# Nanobody substitutions against a PqqD family protein

Target, a PqqD family protein (possibly a single domain of it): MEVTKMQISGVAKVATTADGKTVLEVAGRPAFELNRVALSIWTRLEAGQSPEEISAQIASEFKAPEELAARDVTRFIKKLKDNLLVYDEN

Starting nanobody, numbered sequentially rather than by an antibody scheme: QVQLVESGGGLVQPRGSLRLSCAASGFTSSPGLMSWYRQAPGKEREMVSTITKKSGLTNYSDSVKGRFTISRDNAKNTVYLHMNSLKPEDTAVYYCNAYRRGQNPWGQGTQVTVSS

Co-folded model of the target and the binder:
């Protein structure tokens, strides 16, 4: 099944804090810390990949079962949508 | 058609450096993501590094973080991998990959061999 195309809203950007952590900043303030998996998901969202494409790539990249990767991708995307950082658009 | 051409591979001594290039052609628009992967003999292909078009956001596997740097020249549709502090375990065929919706091509690969 084809999923809805997703877009990054443009209000967030990736930054590195003074102590070396990777974060999403919103309006110049850190909103979320990004671990390695979350950063990879965000990177692929920025590139325009669908949640299904992202899930397959995450599973391969981190050598994880596809079901686990899909669960984690879905949870993270829901968190981003709840904070208006991504949205569905077609 | 769409083509990715890697270059810059070769034989290098441990702790040496090498710069790989991947030139992309035939895309109607620049790929949103360009990546390096590698495959050592008897192993699965693994992600090495990625870089996005929009913000230049980079990502690295743990095995190369701090030693390799990916960069991108959007005007030339070319991605580079600067490899420093090379180790024998970096020996592999390095592949370029590009993602654009509907197209996800691979290059032919370039061999990197780190002697011991």

All structures and changes in binding described here were predicted by a computational model, not measured.

## 1. L57R

L57, in the nanobody's CDR2, rested against V14, L39 and T43 of the target. Replacing it with arginine gave a mutant expected to be a far weaker binder than the starting design. The model could not place it reliably, so its contacts were unknown. Those target residues form a largely nonpolar patch, which probably suited leucine better than a long, charged side chain.

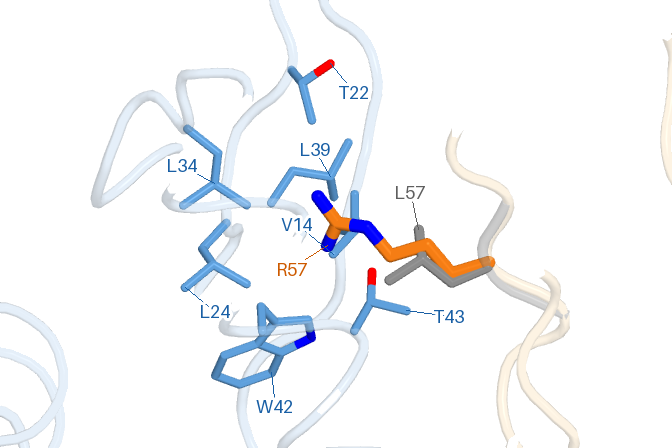
L57R laid onto the earlier pose near target V14, L39 and T43, with the old side chain gray, the new one orange and target residues blue. Throughout, dashed lines are the polar contacts of just the one model drawn; a bond that most other predictions lack is treated as absent in the text.

## 2. T52I

T52, also in CDR2, lay against target T43 and E46 and hydrogen-bonded to E46. With isoleucine there, the nanobody was expected to bind far more weakly than the starting design, and no dependable pose emerged. Isoleucine keeps threonine's branched shape but is larger and has no hydroxyl, so it likely left the E46 carboxylate beside a group that could not bond to it.

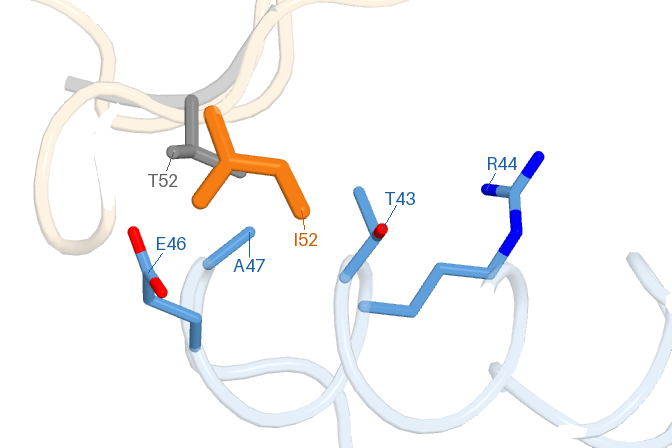
T52I overlaid on the earlier pose, with target T43, R44, E46 and A47.

## 3. S55G

S55 of CDR2 hydrogen-bonded to target E46 through both its backbone and its side chain. The glycine mutant was expected to be a much weaker binder than the starting design. Its position on the target was uncertain. Glycine removes the side-chain hydrogen bond and makes a loop more flexible, and either effect could have loosened the hold on E46.

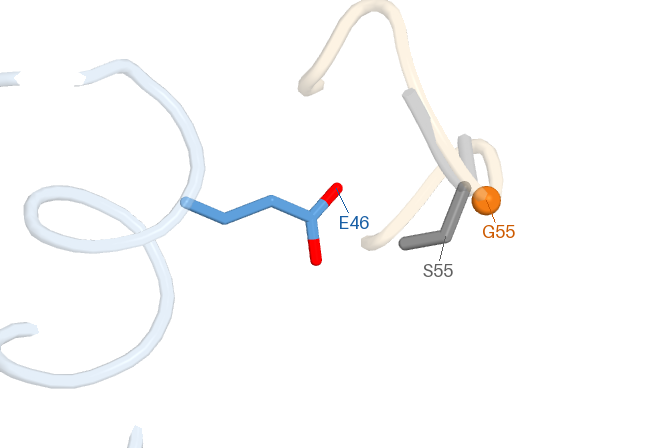
S55G overlaid on the earlier pose beside target E46.

## 4. S55R

Arginine took the place of the same serine, whose backbone and hydroxyl both bonded to target E46. Predicted binding fell far below that of the starting design, with no trustworthy pose. A positive charge next to a glutamate looks attractive, but arginine may have been too long to donate a hydrogen bond from where the serine did.

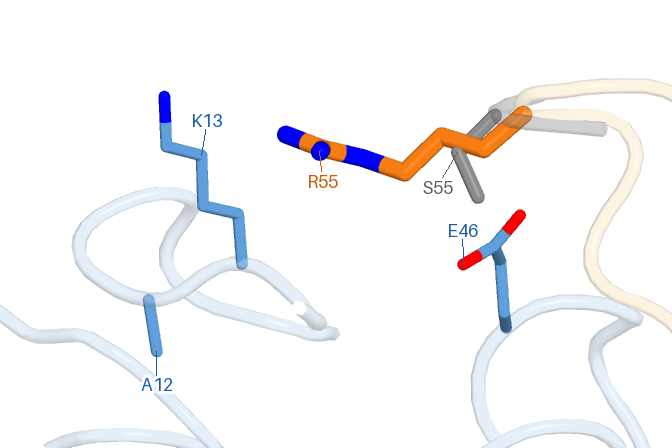
S55R with target A12, K13 and E46.

## 5. S55H

This mutant put histidine at S55, again replacing a hydrogen-bond partner of target E46. It was expected to bind about as well as the starting design, which remained the best design so far. H55 kept both the backbone and side-chain bonds to E46 and also leaned against that residue. A ring NH could apparently stand in for the hydroxyl, though the added contact brought no clear gain.

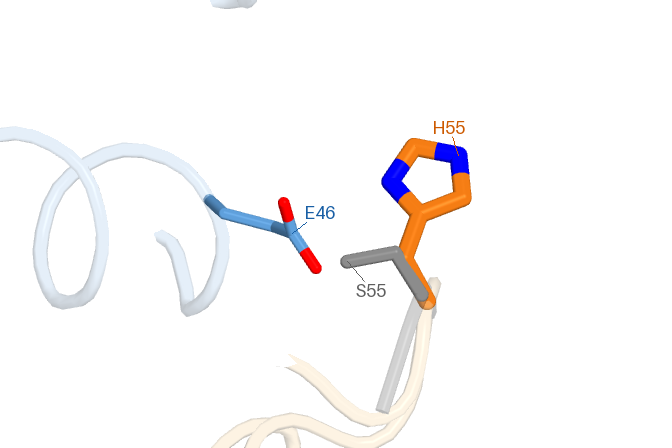
S55H next to target E46.

## 6. Y99T

Y99, in CDR3, lay across target G48, Q49 and E53 and hydrogen-bonded to E53. A far weaker binder than the starting design was expected when it became threonine. The model found no convincing arrangement for the complex. Threonine has a hydroxyl too, but it was probably too short to reach E53 or to cover the target loop as the aromatic ring had.

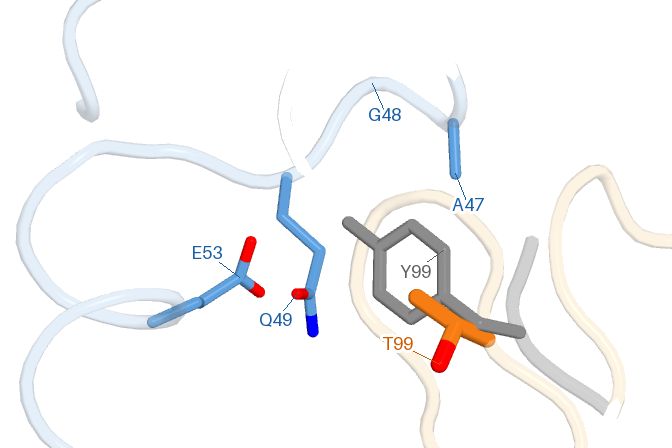
Y99T with target A47, G48, Q49 and E53.

## 7. G32A

G32, in CDR1, only grazed target A47. The alanine mutant was expected to be a stronger binder than the starting design, and it became the best design so far, so later mutants carried A32. The new methyl group sat against A47. It probably filled a small gap with nonpolar contact, and alanine may also have steadied the loop.

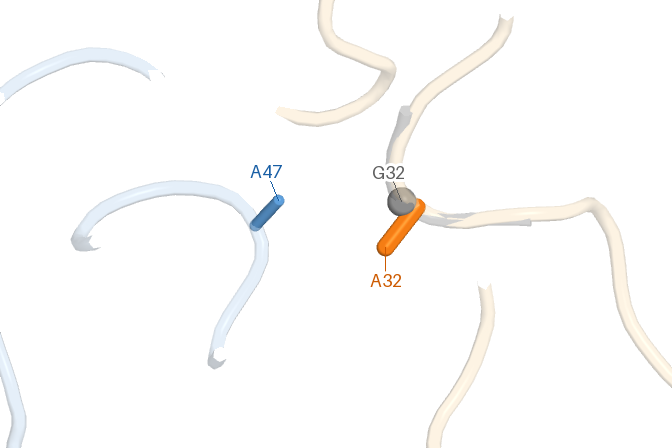
G32A beside target A47.

## 8. L33S

The neighboring CDR1 residue, L33, was in contact with target A47. Changing it to serine was expected to give a far weaker binder than the G32A design. The nanobody shifted on the target: S33 hydrogen-bonded to E53 and Q57, while framework residue Y37 lost its own bond to target Q57. The new polar contacts seemingly did not make up for the missing leucine bulk and the displaced pose.

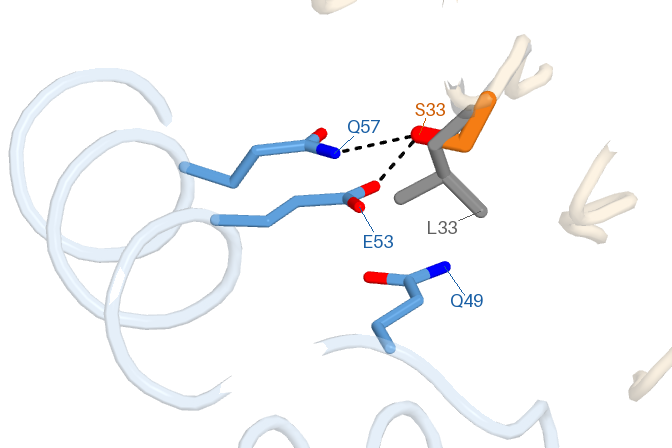
L33S with the old binder laid onto the new pose, showing target Q49, E53 and Q57.

## 9. S55F

Phenylalanine replaced S55 in CDR2, where backbone and side chain both bonded to target E46. Against the best design so far, the mutant was expected to be a much weaker binder. F55 kept the backbone bond and lay against E46, but the side-chain bond was gone. Since histidine had been tolerated, the likely problem was the lack of a hydrogen-bond donor more than the presence of a ring.

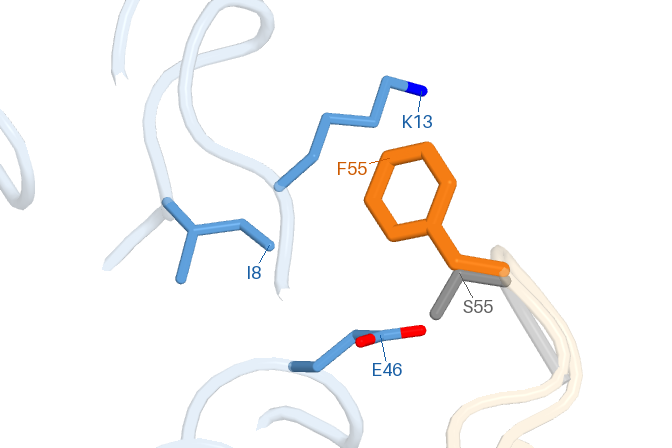
S55F with target I8, K13 and E46.

## 10. L57D

L57, which covered target V14, L39 and T43, was changed to aspartate. The prediction was for a far weaker binder than the G32A design, and the pose could not be established. Both a positive and a negative residue had now fared badly here, suggesting that the patch needed nonpolar cover. Aspartate may also have been repelled by nearby target E46.

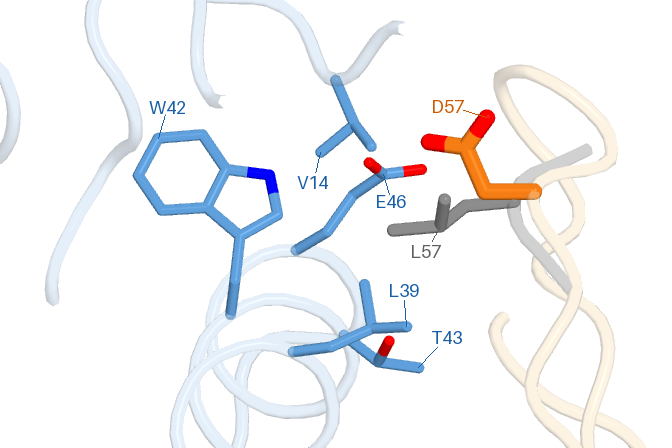
L57D overlaid on the earlier pose, with target V14, L39, W42, T43 and E46.

## 11. R101M

R101, in CDR3, touched target K5, which put like charges close together. With methionine in its place, the nanobody was expected to be a weaker binder than the best design so far. M101 made no consistent contact with the target. Any relief from repulsion was perhaps outweighed by the lost contact, or by giving up a positive charge in the neighborhood of target E53.

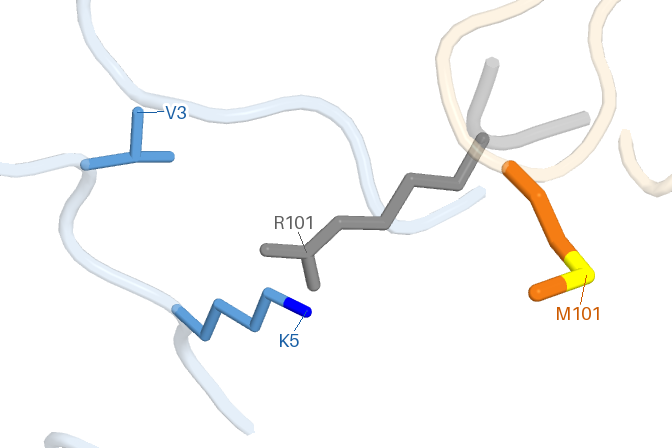
R101M with target V3 and K5.

## 12. L33V

Valine was substituted for L33, the CDR1 residue resting on target A47. This mutant was expected to bind far more weakly than the G32A design, and it had no reliable pose. Valine is nonpolar but shorter than leucine and branched closer to the backbone, so the position seemed to need leucine's reach or shape as well as its hydrophobicity.

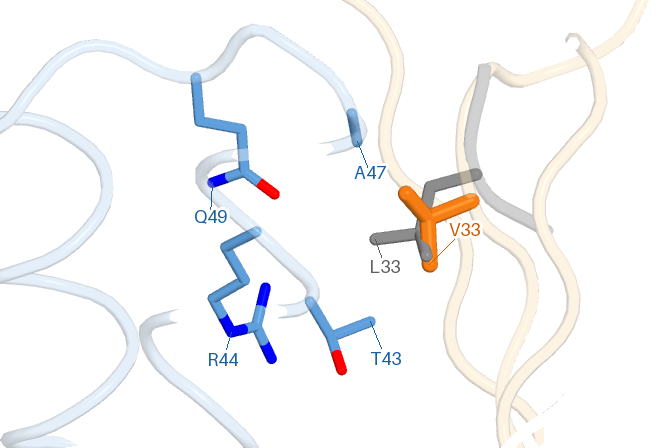
L33V with target T43, R44, A47 and Q49.

## 13. Y99H

In the best design so far, Y99 of CDR3 contacted target Q49 and E53 and hydrogen-bonded to E53. Histidine at this position was expected to make a much weaker binder. The model did not settle on a pose. Although aromatic and able to hydrogen-bond, histidine is smaller and more polar than tyrosine, and it may have covered too little of the target.

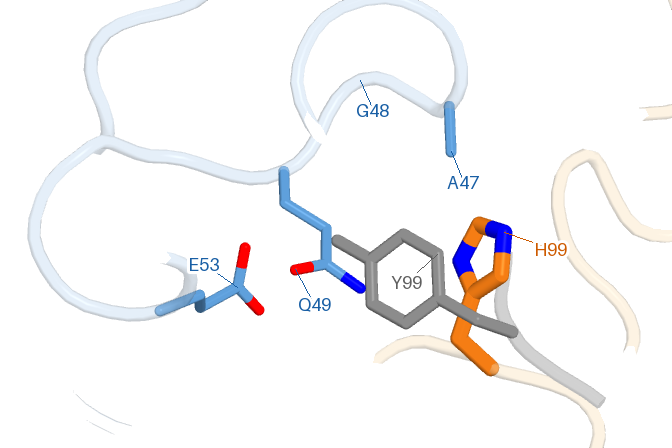
Y99H overlaid on the earlier pose, with target A47, G48, Q49 and E53.

## 14. S55D

S55, with its hydrogen bonds to target E46, was exchanged for aspartate. Expected binding was far weaker than for the G32A design, and the placement was unreliable. Aspartate normally cannot donate a side-chain hydrogen bond, and its negative charge would probably have repelled the glutamate.

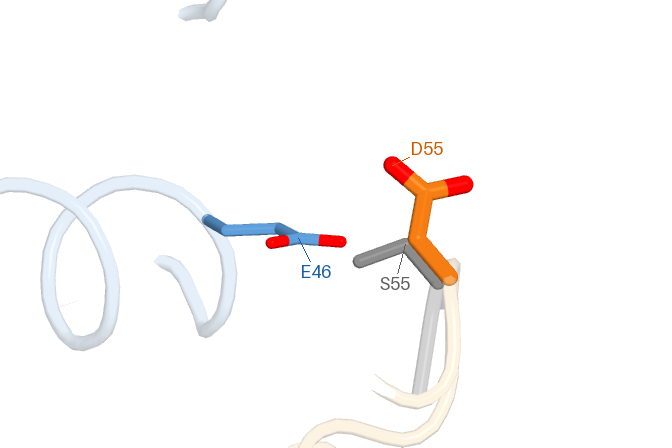
S55D beside target E46.

## 15. Y99Q

Glutamine replaced Y99, which lay against target Q49 and bonded to E53. The result was expected to be a far weaker binder than the best design so far, with no credible pose. Glutamine offers hydrogen-bonding groups on a flexible chain but no broad, flat face, so polar chemistry alone did not appear to be enough here.

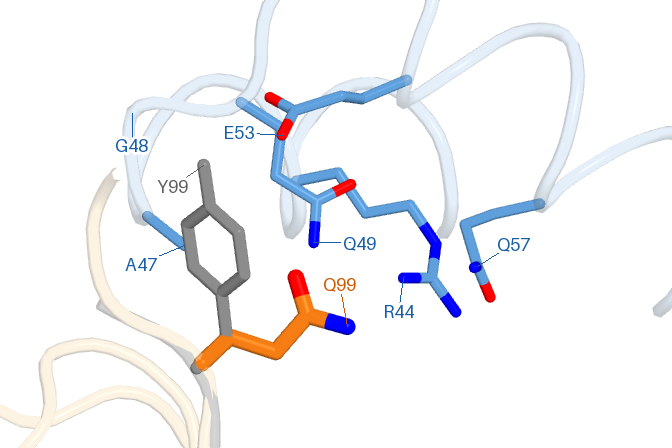
Y99Q overlaid on the earlier pose, with target residues including G48, Q49 and E53.

## 16. Y99W

Tryptophan replaced the same tyrosine, the CDR3 contact for target Q49 and E53. The mutant was expected to be a stronger binder than the G32A design and became the best design so far, carrying both A32 and W99.

W99 spread over target A47, G48 and Q49. The hydrogen bond from position 99 to E53 disappeared, but the nanobody's R101 gained a salt bridge to that glutamate. Taken with the threonine, histidine and glutamine results, this suggested that a large aromatic surface mattered more than the hydroxyl. The gain could have come from the ring, the salt bridge or both.

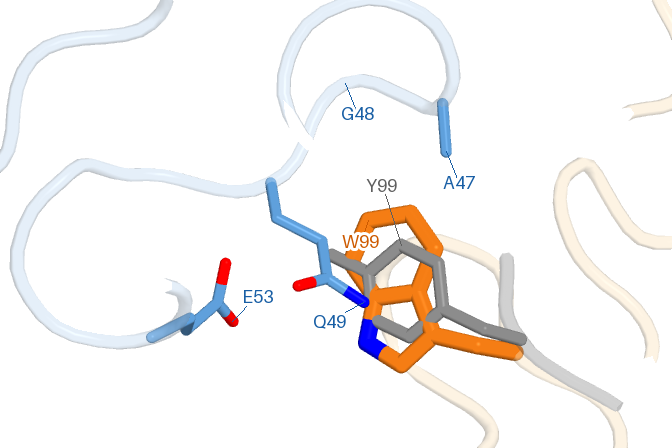
Y99W with target A47, G48, Q49 and E53.

## 17. T52M

T52 of CDR2, which touched target T43 and hydrogen-bonded to E46, was changed to methionine. Compared with the G32A/Y99W design, a far weaker binder was expected. No well-defined pose was found. Like isoleucine, methionine adds bulk and removes the hydroxyl, so crowding, loss of the E46 bond or both could have been responsible.

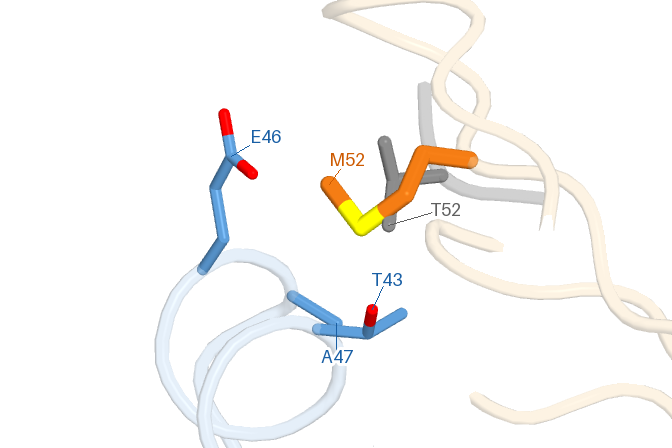
T52M with target T43, E46 and A47.

## 18. L33T

In the best design so far, L33 of CDR1 only brushed target T43, R44, A47 and Q49. Its replacement by threonine was expected to give a much weaker binder, and the model could not position the mutant with confidence. Such light contacts did not explain so large a loss. As serine and valine had also fared badly, leucine may have been supporting the nanobody's own binding surface.

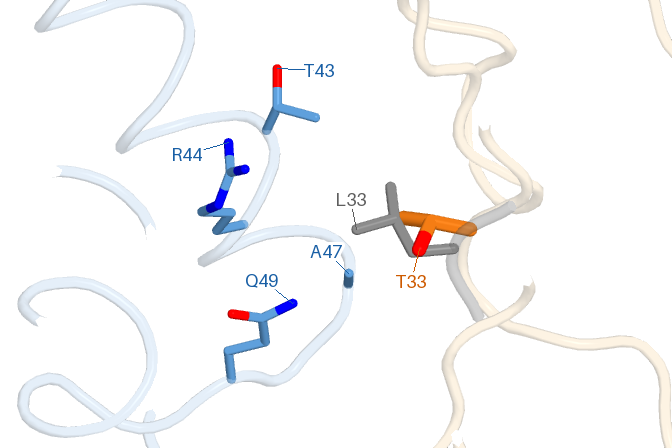
L33T with target T43, R44, A47 and Q49.

## 19. T52S

Serine replaced T52, removing a methyl group from the residue that lay against target T43 and bonded to E46. The mutant was expected to be about as strong a binder as the G32A/Y99W design, and the substitution was not kept.

S52 retained the E46 hydrogen bond but no longer nestled against T43 and E46. Elsewhere in CDR2, N59 gained a hydrogen bond to target T43, while L57 and N59 lost contact with target L39. These changes may have roughly canceled. The contrast with isoleucine and methionine pointed to a small, hydroxyl-bearing side chain as the requirement.

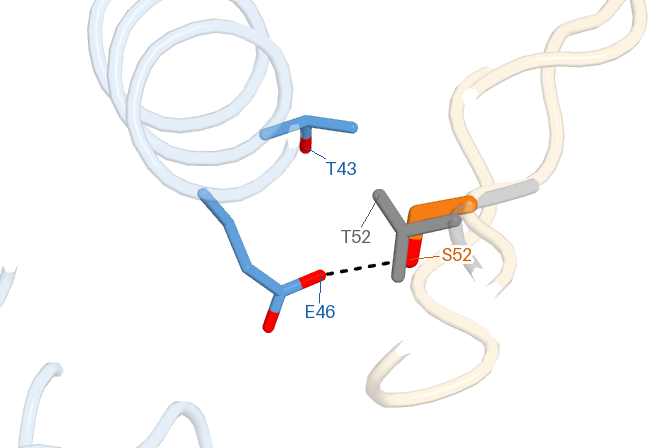
T52S with target T43 and E46.

## The resulting design

The best design overall carried G32A and Y99W: QVQLVESGGGLVQPRGSLRLSCAASGFTSSPALMSWYRQAPGKEREMVSTITKKSGLTNYSDSVKGRFTISRDNAKNTVYLHMNSLKPEDTAVYYCNAWRRGQNPWGQGTQVTVSS

It was expected to be a far stronger binder than the starting nanobody, although confidence in its predicted interface was only moderate.

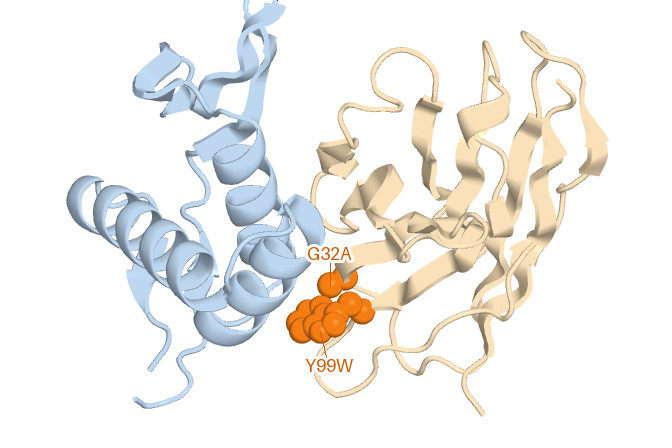
The whole final complex, with the target pale blue, the nanobody pale orange and the side chains that differ from the start as orange spheres.

## What the predictions favor on this target

The modelled interface centered on the target helix running through R36, L39, T43, E46 and A47, and on the loop after it. At E46, the predictions favored compact, uncharged hydrogen-bond donors in CDR2: threonine or serine at nanobody position 52, and serine or histidine at 55. Larger nonpolar residues at either position, and glycine or a charge at 55, were strongly disfavored. The adjacent patch of target V14, L39 and T43 favored leucine at 57 over either charge.

Around target A47, G48 and Q49, the predictions favored nonpolar cover, with alanine at nanobody position 32 and a large aromatic at 99, where tryptophan outdid tyrosine. Smaller residues at 99 were ones to avoid even if they could hydrogen-bond, as was shortening L33, despite its light contact with the target. Arginine was preferred to methionine at 101, and in the final design it paired with target E53 and bonded to the backbone of G48.

Other nanobody contacts in the final model were never varied, so their importance remained untested: K54 with target E46, N59 with L39, M47 with E61, and both the Y60 backbone and a D62 salt bridge with R36.